A protein surface that mixes charged and greasy side chains poses an awkward chemical problem: a binder has to cover the nonpolar parts without stranding the neighboring charges away from water. This site on a bacterial RidA family protein is such a surface, with phenylalanine and isoleucine set among lysines and glutamates on a helical face bordered by loops. The binder is a nanobody, altered here one swap at a time. All structures and outcomes are computational predictions for the interface, and none has been measured.

Target sequence: MSRQNIGKIRSGSGGQSLPFSPAVRAGDFVYVSGQTAMNDQGEIESGGIEFQSHKVFEIIKNILEIAGCKMEDVIKVNVWLDDTRDFAGFNSVFIKHFPKNPPARSTVQSKLVVDAKIEADVVAYKQLS

Starting nanobody: DVQLVESGGGLVQAGGSLRLSCAASGFLFSARMLYWGRQAPGKGREWVSFILVSNGITAYASSVKGRFTISRDNAKNTLYLQMNNLKPEDTALYYCAKFTIDSDAQPSTSWGQGTQVTVSS

In silico complex, binder last:
Amino acid sequence: MSRQNIGKIRSGSGGQSLPFSPAVRAGDFVYVSGQTAMNDQGEIESGGIEFQSHKVFEIIKNILEIAGCKMEDVIKVNVWLDDTRDFAGFNSVFIKHFPKNPPARSTVQSKLVVDAKIEADVVAYKQLS
Amino acid sequence: DVQLVESGGGLVQAGGSLRLSCAASGFLFSARMLYWGRQAPGKGREWVSFILVSNGITAYASSVKGRFTISRDNAKNTLYLQMNNLKPEDTALYYCAKFTIDSDAQPSTSWGQGTQVTVSS
Repeated sequence: MSRQNIGKIRSGSGGQSLPFSPAVRAGDFVYVSGQTAMNDQGEIESGGIEFQSHKVFEIIKNILEIAGCKMEDVIKVNVWLDDTRDFAGFNSVFIKHFPKNPPARSTVQSKLVVDAKIEADVVAYKQLS
Repeated sequence: DVQLVESGGGLVQAGGSLRLSCAASGFLFSARMLYWGRQAPGKGREWVSFILVSNGITAYASSVKGRFTISRDNAKNTLYLQMNNLKPEDTALYYCAKFTIDSDAQPSTSWGQGTQVTVSS
């Protein structure tokens, strides 16, 4: 099984290298690290669930494109929401990013390790020729 | 490098309208998201509206939904915010922002210096 790191290691708010890749390819599968609406200064941008969810999925989409995948190649999404009351707002965004043949999904309430409303990761599958 | 320059702010009475412009010197179409934020005196920055470059999806903060409209003119490399039915609580410094991710998956955000909007009662 071939393995490839996608993208470069990012810096945290203190300037230190973060101990995880943006994504990892293993054969036909691409695993994207959990994404928040964090900016390049390591800060979570202010905004409600709609803003943060859209930004998270745009970050994921870009990482998938670097790996040669599209959002349509996503087969699993994991979602952590800080507040259960944001579920409906999150769903309104999710539908816009996955309008057809939606992936499998887990959505749970959890405190996050940063002050964010949402974190999400994905697994994509695209058979290589 | 990208420079963002906002214009169109000013003093307006409640119920009035303004149109803000954000001109970019480069790479506006390389962005993932283009957005407007605002900062009122003594408060943090808050998002107002954004547009996703790849598919044109727009969104608005609940406080401005139905009153504000984001748009862009790709030929002029310009982002707009049409603000109708302005209220005193809309008084703030309005800035545009460009969010990008490069080929190494490195995120970056560029902000303009802002244009002041003041709404009198």

Residues are numbered sequentially along each chain, without an antibody numbering scheme. Each mutant is built on the running best and compared with it, beginning with the starting nanobody.

T58S removes a methyl group from Thr58 in CDR2, one of the nanobody's three binding loops. The threonine has no lasting contact with the target. Predicted binding is unchanged. Serine finds no partner either, so the methyl probably has little to do at the interface. Like every swap that makes no difference, this one is left behind.

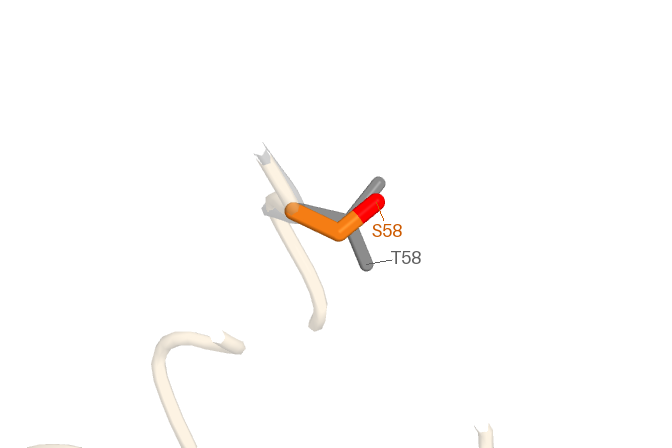
T58S has no target residue near enough to draw; close-ups show the old side chain in gray, the new one in orange and any target residues in blue. Only one of the repeated predictions is pictured each time, with dashes for its possible hydrogen bonds; the text follows the consensus of the predictions, so the two can differ.

S108D puts a negative charge in CDR3, where Ser108 only grazes the target's Asp40. Predicted affinity holds steady. The new aspartate sits near the like charge of Asp40, while the binder's Gln106 and Pro107 gain contacts with the target's Arg10 and Asp40, respectively. The repulsion may be weak, or offset by that packing.

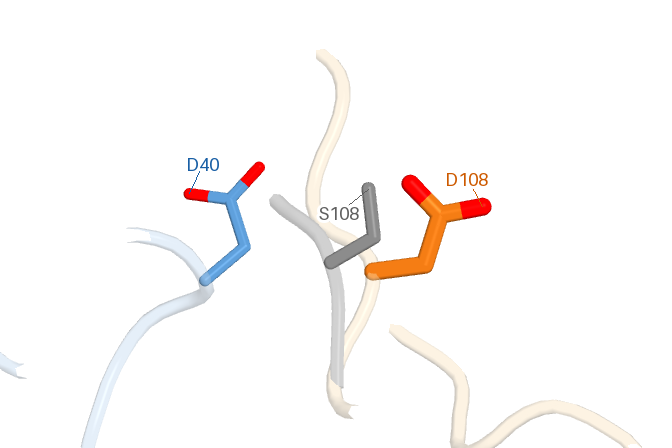
S108D beside the target's Asp40.

Ala105, also in CDR3, rests against the target's Pro22 and hydrogen-bonds through its backbone to Arg10. A105Y replaces its methyl with a large aromatic side chain, and predicted binding is reduced. Tyrosine lies against the target's Gly7, Lys8 and Ile66 instead, and the binder's Asp104 and Gln106 lose their hydrogen bonds to the Lys8 backbone. The ring seems too large for alanine's place, pushing the loop out of alignment.

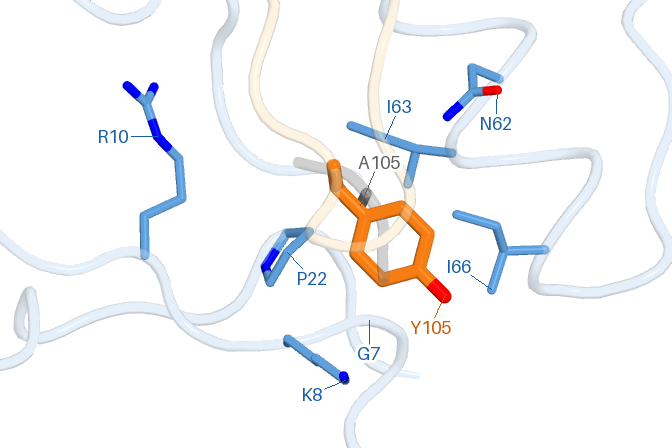
A105Y with target residues including Gly7, Lys8, Arg10, Pro22 and Ile66.

Next door, Asp104 engages the target's Lys8 through packing, a salt bridge and a hydrogen bond between backbones. D104N keeps its shape but removes its charge. There is no real change in predicted binding. Asparagine gives up the salt bridge and retains the rest, suggesting that the charge pair adds little, as is common when water competes for both partners.

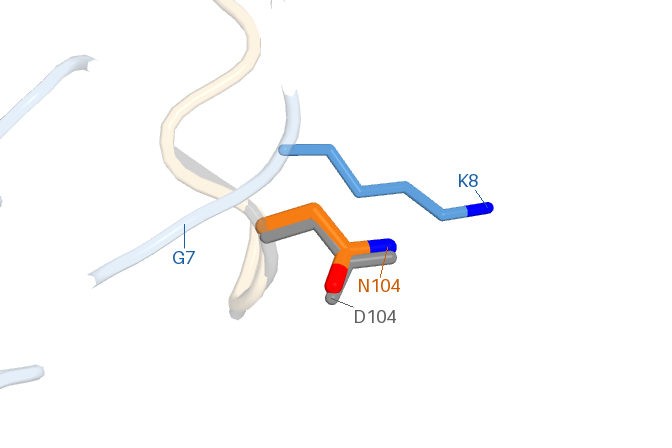
D104N next to the target's Gly7 and Lys8.

F99W enlarges the ring of Phe99, a CDR3 residue lying against the target's Lys55 and Ile59. Predicted affinity stays about level. Tryptophan keeps those contacts and reaches Glu58, and other CDR3 residues gain packing along the same target helix. However, the binder's Asp104 loses its backbone hydrogen bond and salt bridge to Lys8, and Ala105 leaves the target's Pro22. Gains and losses plausibly cancel.

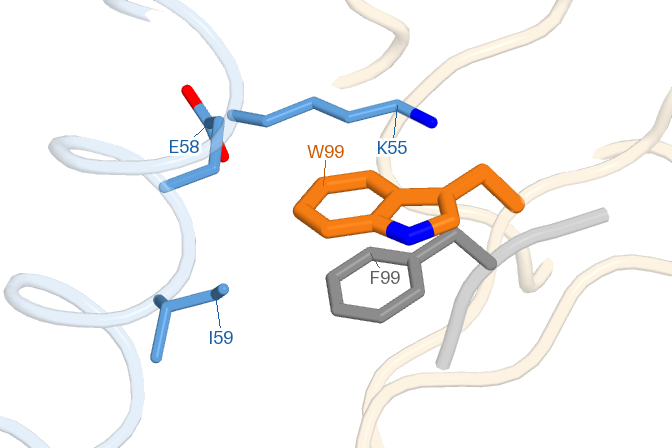
F99W against the target's Lys55, Glu58 and Ile59.

In CDR1, Arg32 forms salt bridges with the target's Glu58 and Glu65 and touches Asn62, with the target's positive Lys61 close by. R32K keeps the charge on a slimmer side chain. Predicted binding is improved, and this mutant becomes the running best. Lysine packs against Glu58 and Asn62 and hydrogen-bonds to the latter. The salt bridges go, as does packing from the binder's Ile57 to Lys96 and from its Ile101 to Ile59. The likely benefit is the new hydrogen bond, together with relief from repulsion by Lys61.

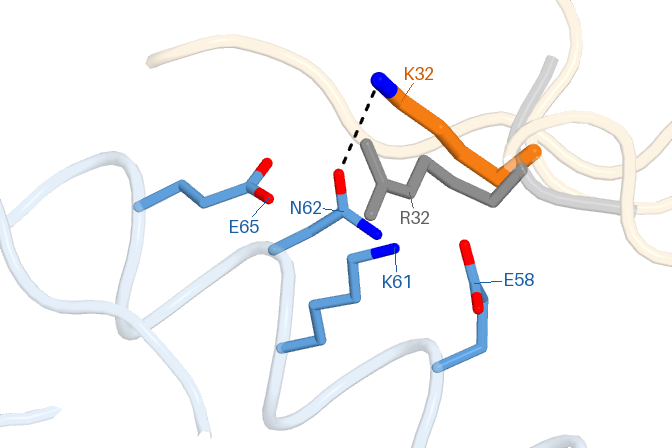
R32K among the target's Glu58, Lys61, Asn62 and Glu65.

With Lys32 in place, Ile101 in CDR3 leans on the target's Asn62. I101H exchanges its branched hydrocarbon for a polar ring. Predicted affinity falls sharply. Histidine still touches Asn62, but the binder's Lys32 loses its hydrogen bond there and pairs with the target's Glu65. The salt bridge from Asp104 to the target's Lys8 also goes, although some packing appears elsewhere. A polar ring may be poorly suited to a spot near the target's Ile59 and Ile63, but the contacts alone do not explain so large a drop.

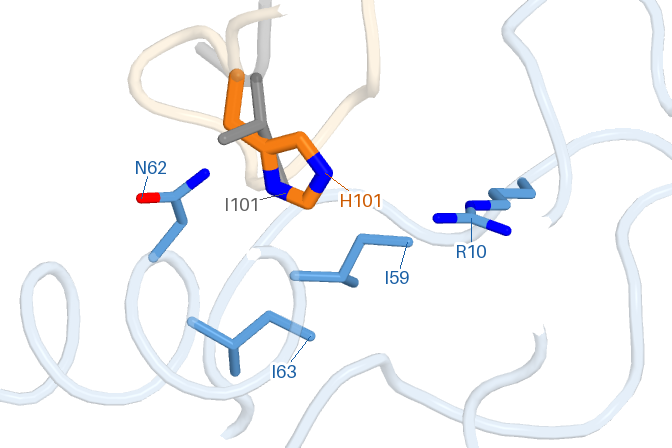
I101H with the target's Arg10, Ile59, Asn62 and Ile63.

P107L replaces Pro107, a rigid CDR3 residue in contact with the target's Arg10, with leucine. Predicted affinity rises, so Leu107 joins Lys32 in the running best. Leucine stays against Arg10 and extends to the target's Ile59, while the binder's Ile57 regains its contact with Lys96. The longer side chain probably helps by covering nonpolar surface, though freeing the backbone from proline's ring could also contribute.

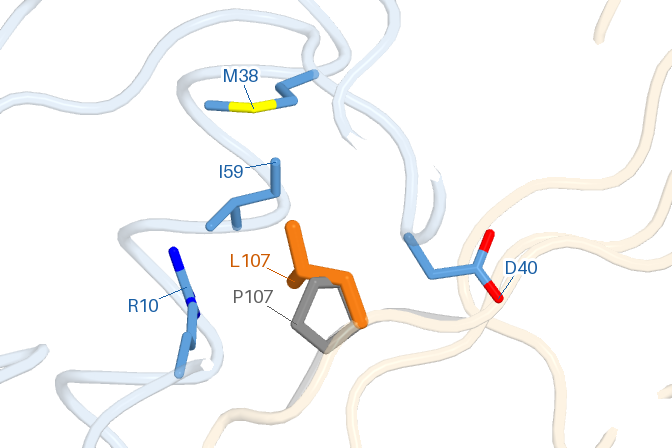
P107L amid the target's Arg10, Met38, Asp40 and Ile59.

Phe50 in CDR2 sits against the rings of the target's Phe51 and His54. F50L makes it smaller and aliphatic. The swap improves predicted binding and is carried forward with Lys32 and Leu107. Leucine touches the same partners, but its surroundings change: the binder's Tyr35 now meets Phe51, and its framework residue Lys65 forms a salt bridge with the target's Glu50. A backbone hydrogen bond from the binder's Thr109 to Asp40 is lost. Less bulk may let this side of the nanobody settle more snugly on the helix.

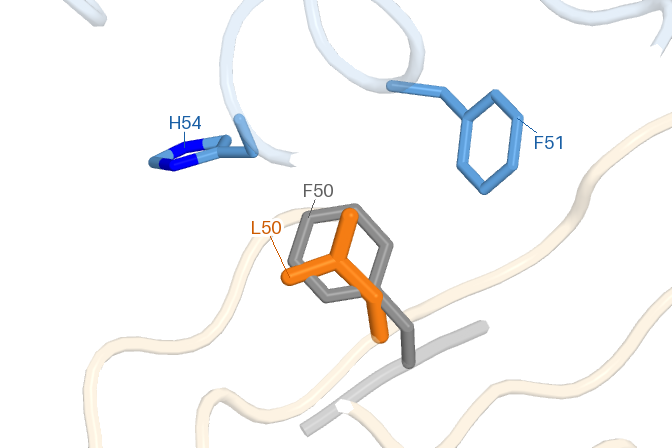
F50L facing the target's Phe51 and His54.

S108K tries a positive charge at Ser108, which still just brushes the target's Asp40. Predicted binding is unaffected. Lysine forms no salt bridge and remains at the margin, although the binder's Thr109 recovers its backbone hydrogen bond to Asp40. Since neither charge matters here, the side chain probably faces mostly water.

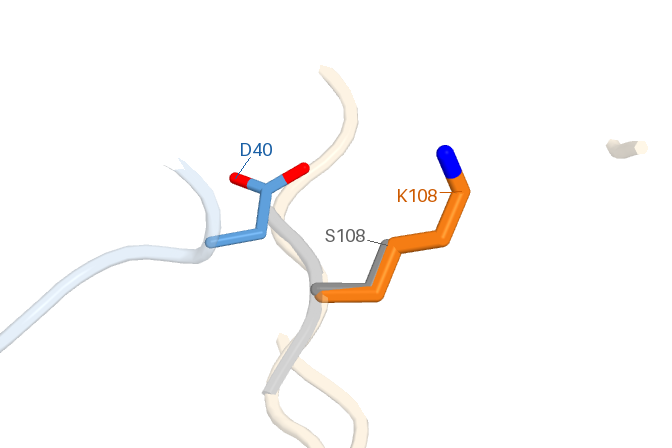
S108K near the target's Asp40.

I101M gives Ile101, still resting on the target's Asn62, a flexible, unbranched replacement. The mutant matches the running best in predicted affinity. Methionine keeps Asn62 and also reaches the target's Ile59 and Ile63, so a wider set of contacts does not guarantee a gain. Taken with the histidine result, this suggests that nonpolar character matters more here than exact shape.

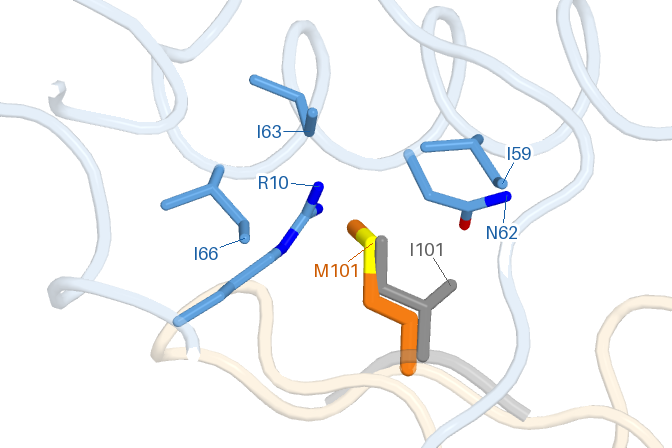
I101M with the target's Arg10, Ile59, Asn62, Ile63 and Ile66.

Ser103 in CDR3 makes only glancing contact with the target's Ile66, and S103V turns it hydrophobic. Predicted binding stays where it was. Valine engages Ile66 no more than serine does, presumably because it sits too far out to bury much surface.

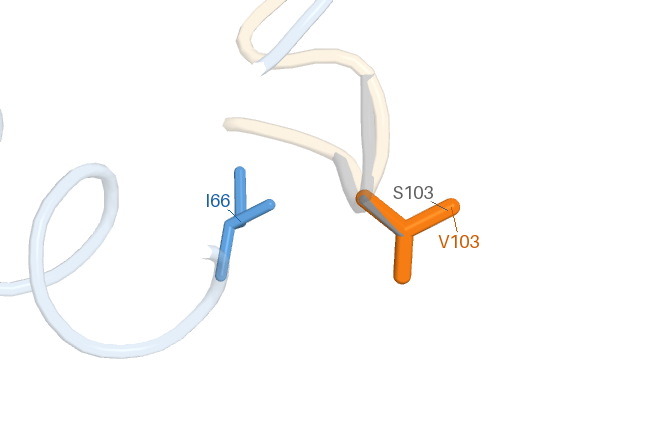
S103V beside the target's Ile66.

Tyr35 in CDR1 hydrogen-bonds to the target's Glu45 and lies against Phe51. Y35A trims it to a methyl group. Predicted binding is greatly reduced. Alanine has no stable contact, and the binder's Lys32 also loses its hold on the target's Glu58 and Asn62. New contacts from the binder's Thr58, Ala105 and Leu107 do not compensate. Tyrosine appears to serve a polar and a nonpolar partner at once while helping to position CDR1.

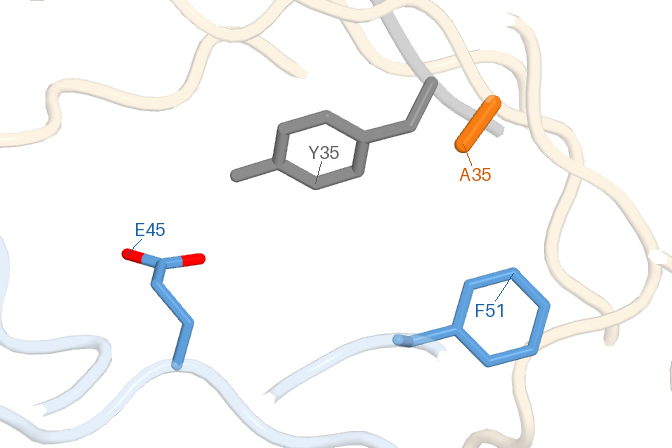
Y35A with the target's Glu45 and Phe51.

D104Q puts a longer, neutral side chain in place of Asp104, which holds the target's Lys8 by salt bridge, packing and backbone hydrogen bond. Predicted affinity is essentially the same. Like asparagine, glutamine loses only the salt bridge, strengthening the inference that the charge is dispensable while the backbones stay paired.

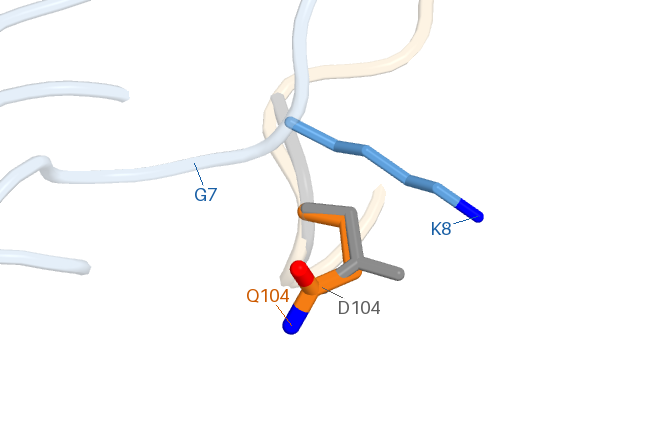
D104Q alongside the target's Gly7 and Lys8.

Leu52 in CDR2 presses against the target's Glu58, and L52R places a positive charge there. Predicted affinity falls. Arginine does form a salt bridge with Glu58, but it also comes close to the target's Lys61. The binder's Ser54 loses its hydrogen bond to that lysine, and its Lys32 loses both the packing against Glu58 and the hydrogen bond to Asn62. Repulsion and disturbed neighbors probably cost more than the charge pair returns.

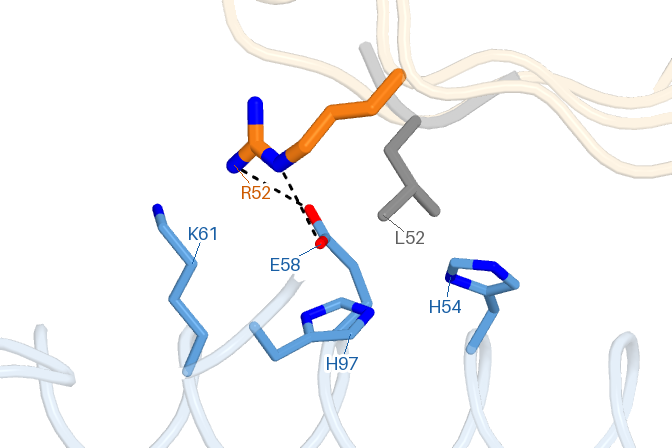
L52R among the target's His54, Glu58, Lys61 and His97.

F99I replaces the ring of Phe99, which spans the target's Lys55 and Ile59, with a shorter, branched side chain. This leaves predicted binding unchanged. Isoleucine keeps only Lys55, and the binder's Leu107 slips off the target's Arg10 and Met38, while its Thr109 gains hydrogen bonds to Asp40. As with tryptophan, the loop seems able to trade some contacts for others.

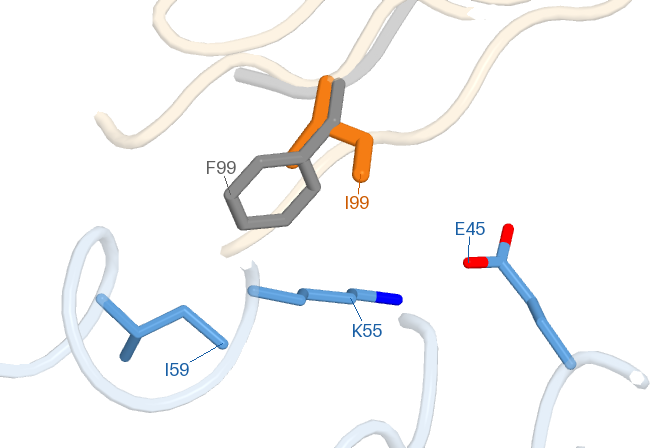
F99I with the target's Glu45, Lys55 and Ile59.

The best design overall carries R32K, F50L and P107L. Its predicted binding is greatly improved over the start, and its interface is modelled with confidence.

Final nanobody: DVQLVESGGGLVQAGGSLRLSCAASGFLFSAKMLYWGRQAPGKGREWVSLILVSNGITAYASSVKGRFTISRDNAKNTLYLQMNNLKPEDTALYYCAKFTIDSDAQLSTSWGQGTQVTVSS

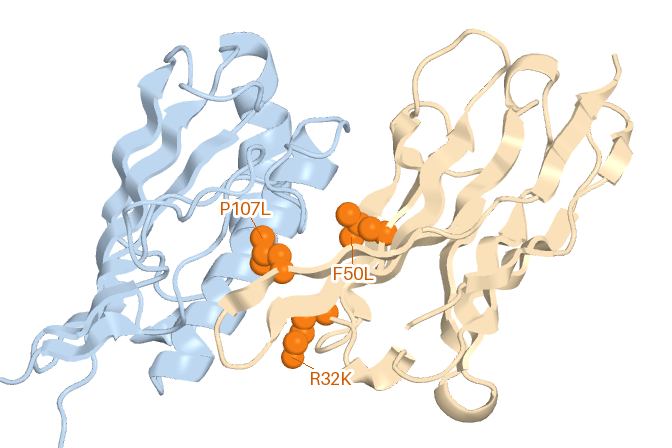
The final complex, with the target in pale blue, the nanobody in pale orange and the side chains changed by R32K, F50L and P107L as orange spheres.

For this target, the predictions favor nonpolar side chains of the right size along the helical face. Leucine is preferred to phenylalanine at binder position 50, against the target's Phe51 and His54, and to proline at 107, where it reaches the target's Ile59. Position 101 accepts isoleucine or methionine, and 99 tolerates hydrophobic residues of several sizes. The binder's Met33 and Trp47 also cover Phe51, though no mutant tests them.

Among polar contacts, the predictions favor tyrosine at 35, linking the target's Glu45 and Phe51, and lysine at 32, hydrogen-bonded to the target's Asn62. They also favor a small residue at 105, which seems to preserve CDR3's hydrogen bonds to the backbone of the target's Lys8. Position 104 needs no charge, and the swaps tried at 58, 103 and 108 make little difference. The things to avoid are stripping away the side chain of Tyr35, histidine at 101, a bulky ring at 105, and arginine at 32 or 52, where reaching the target's Glu58 also means approaching its Lys61.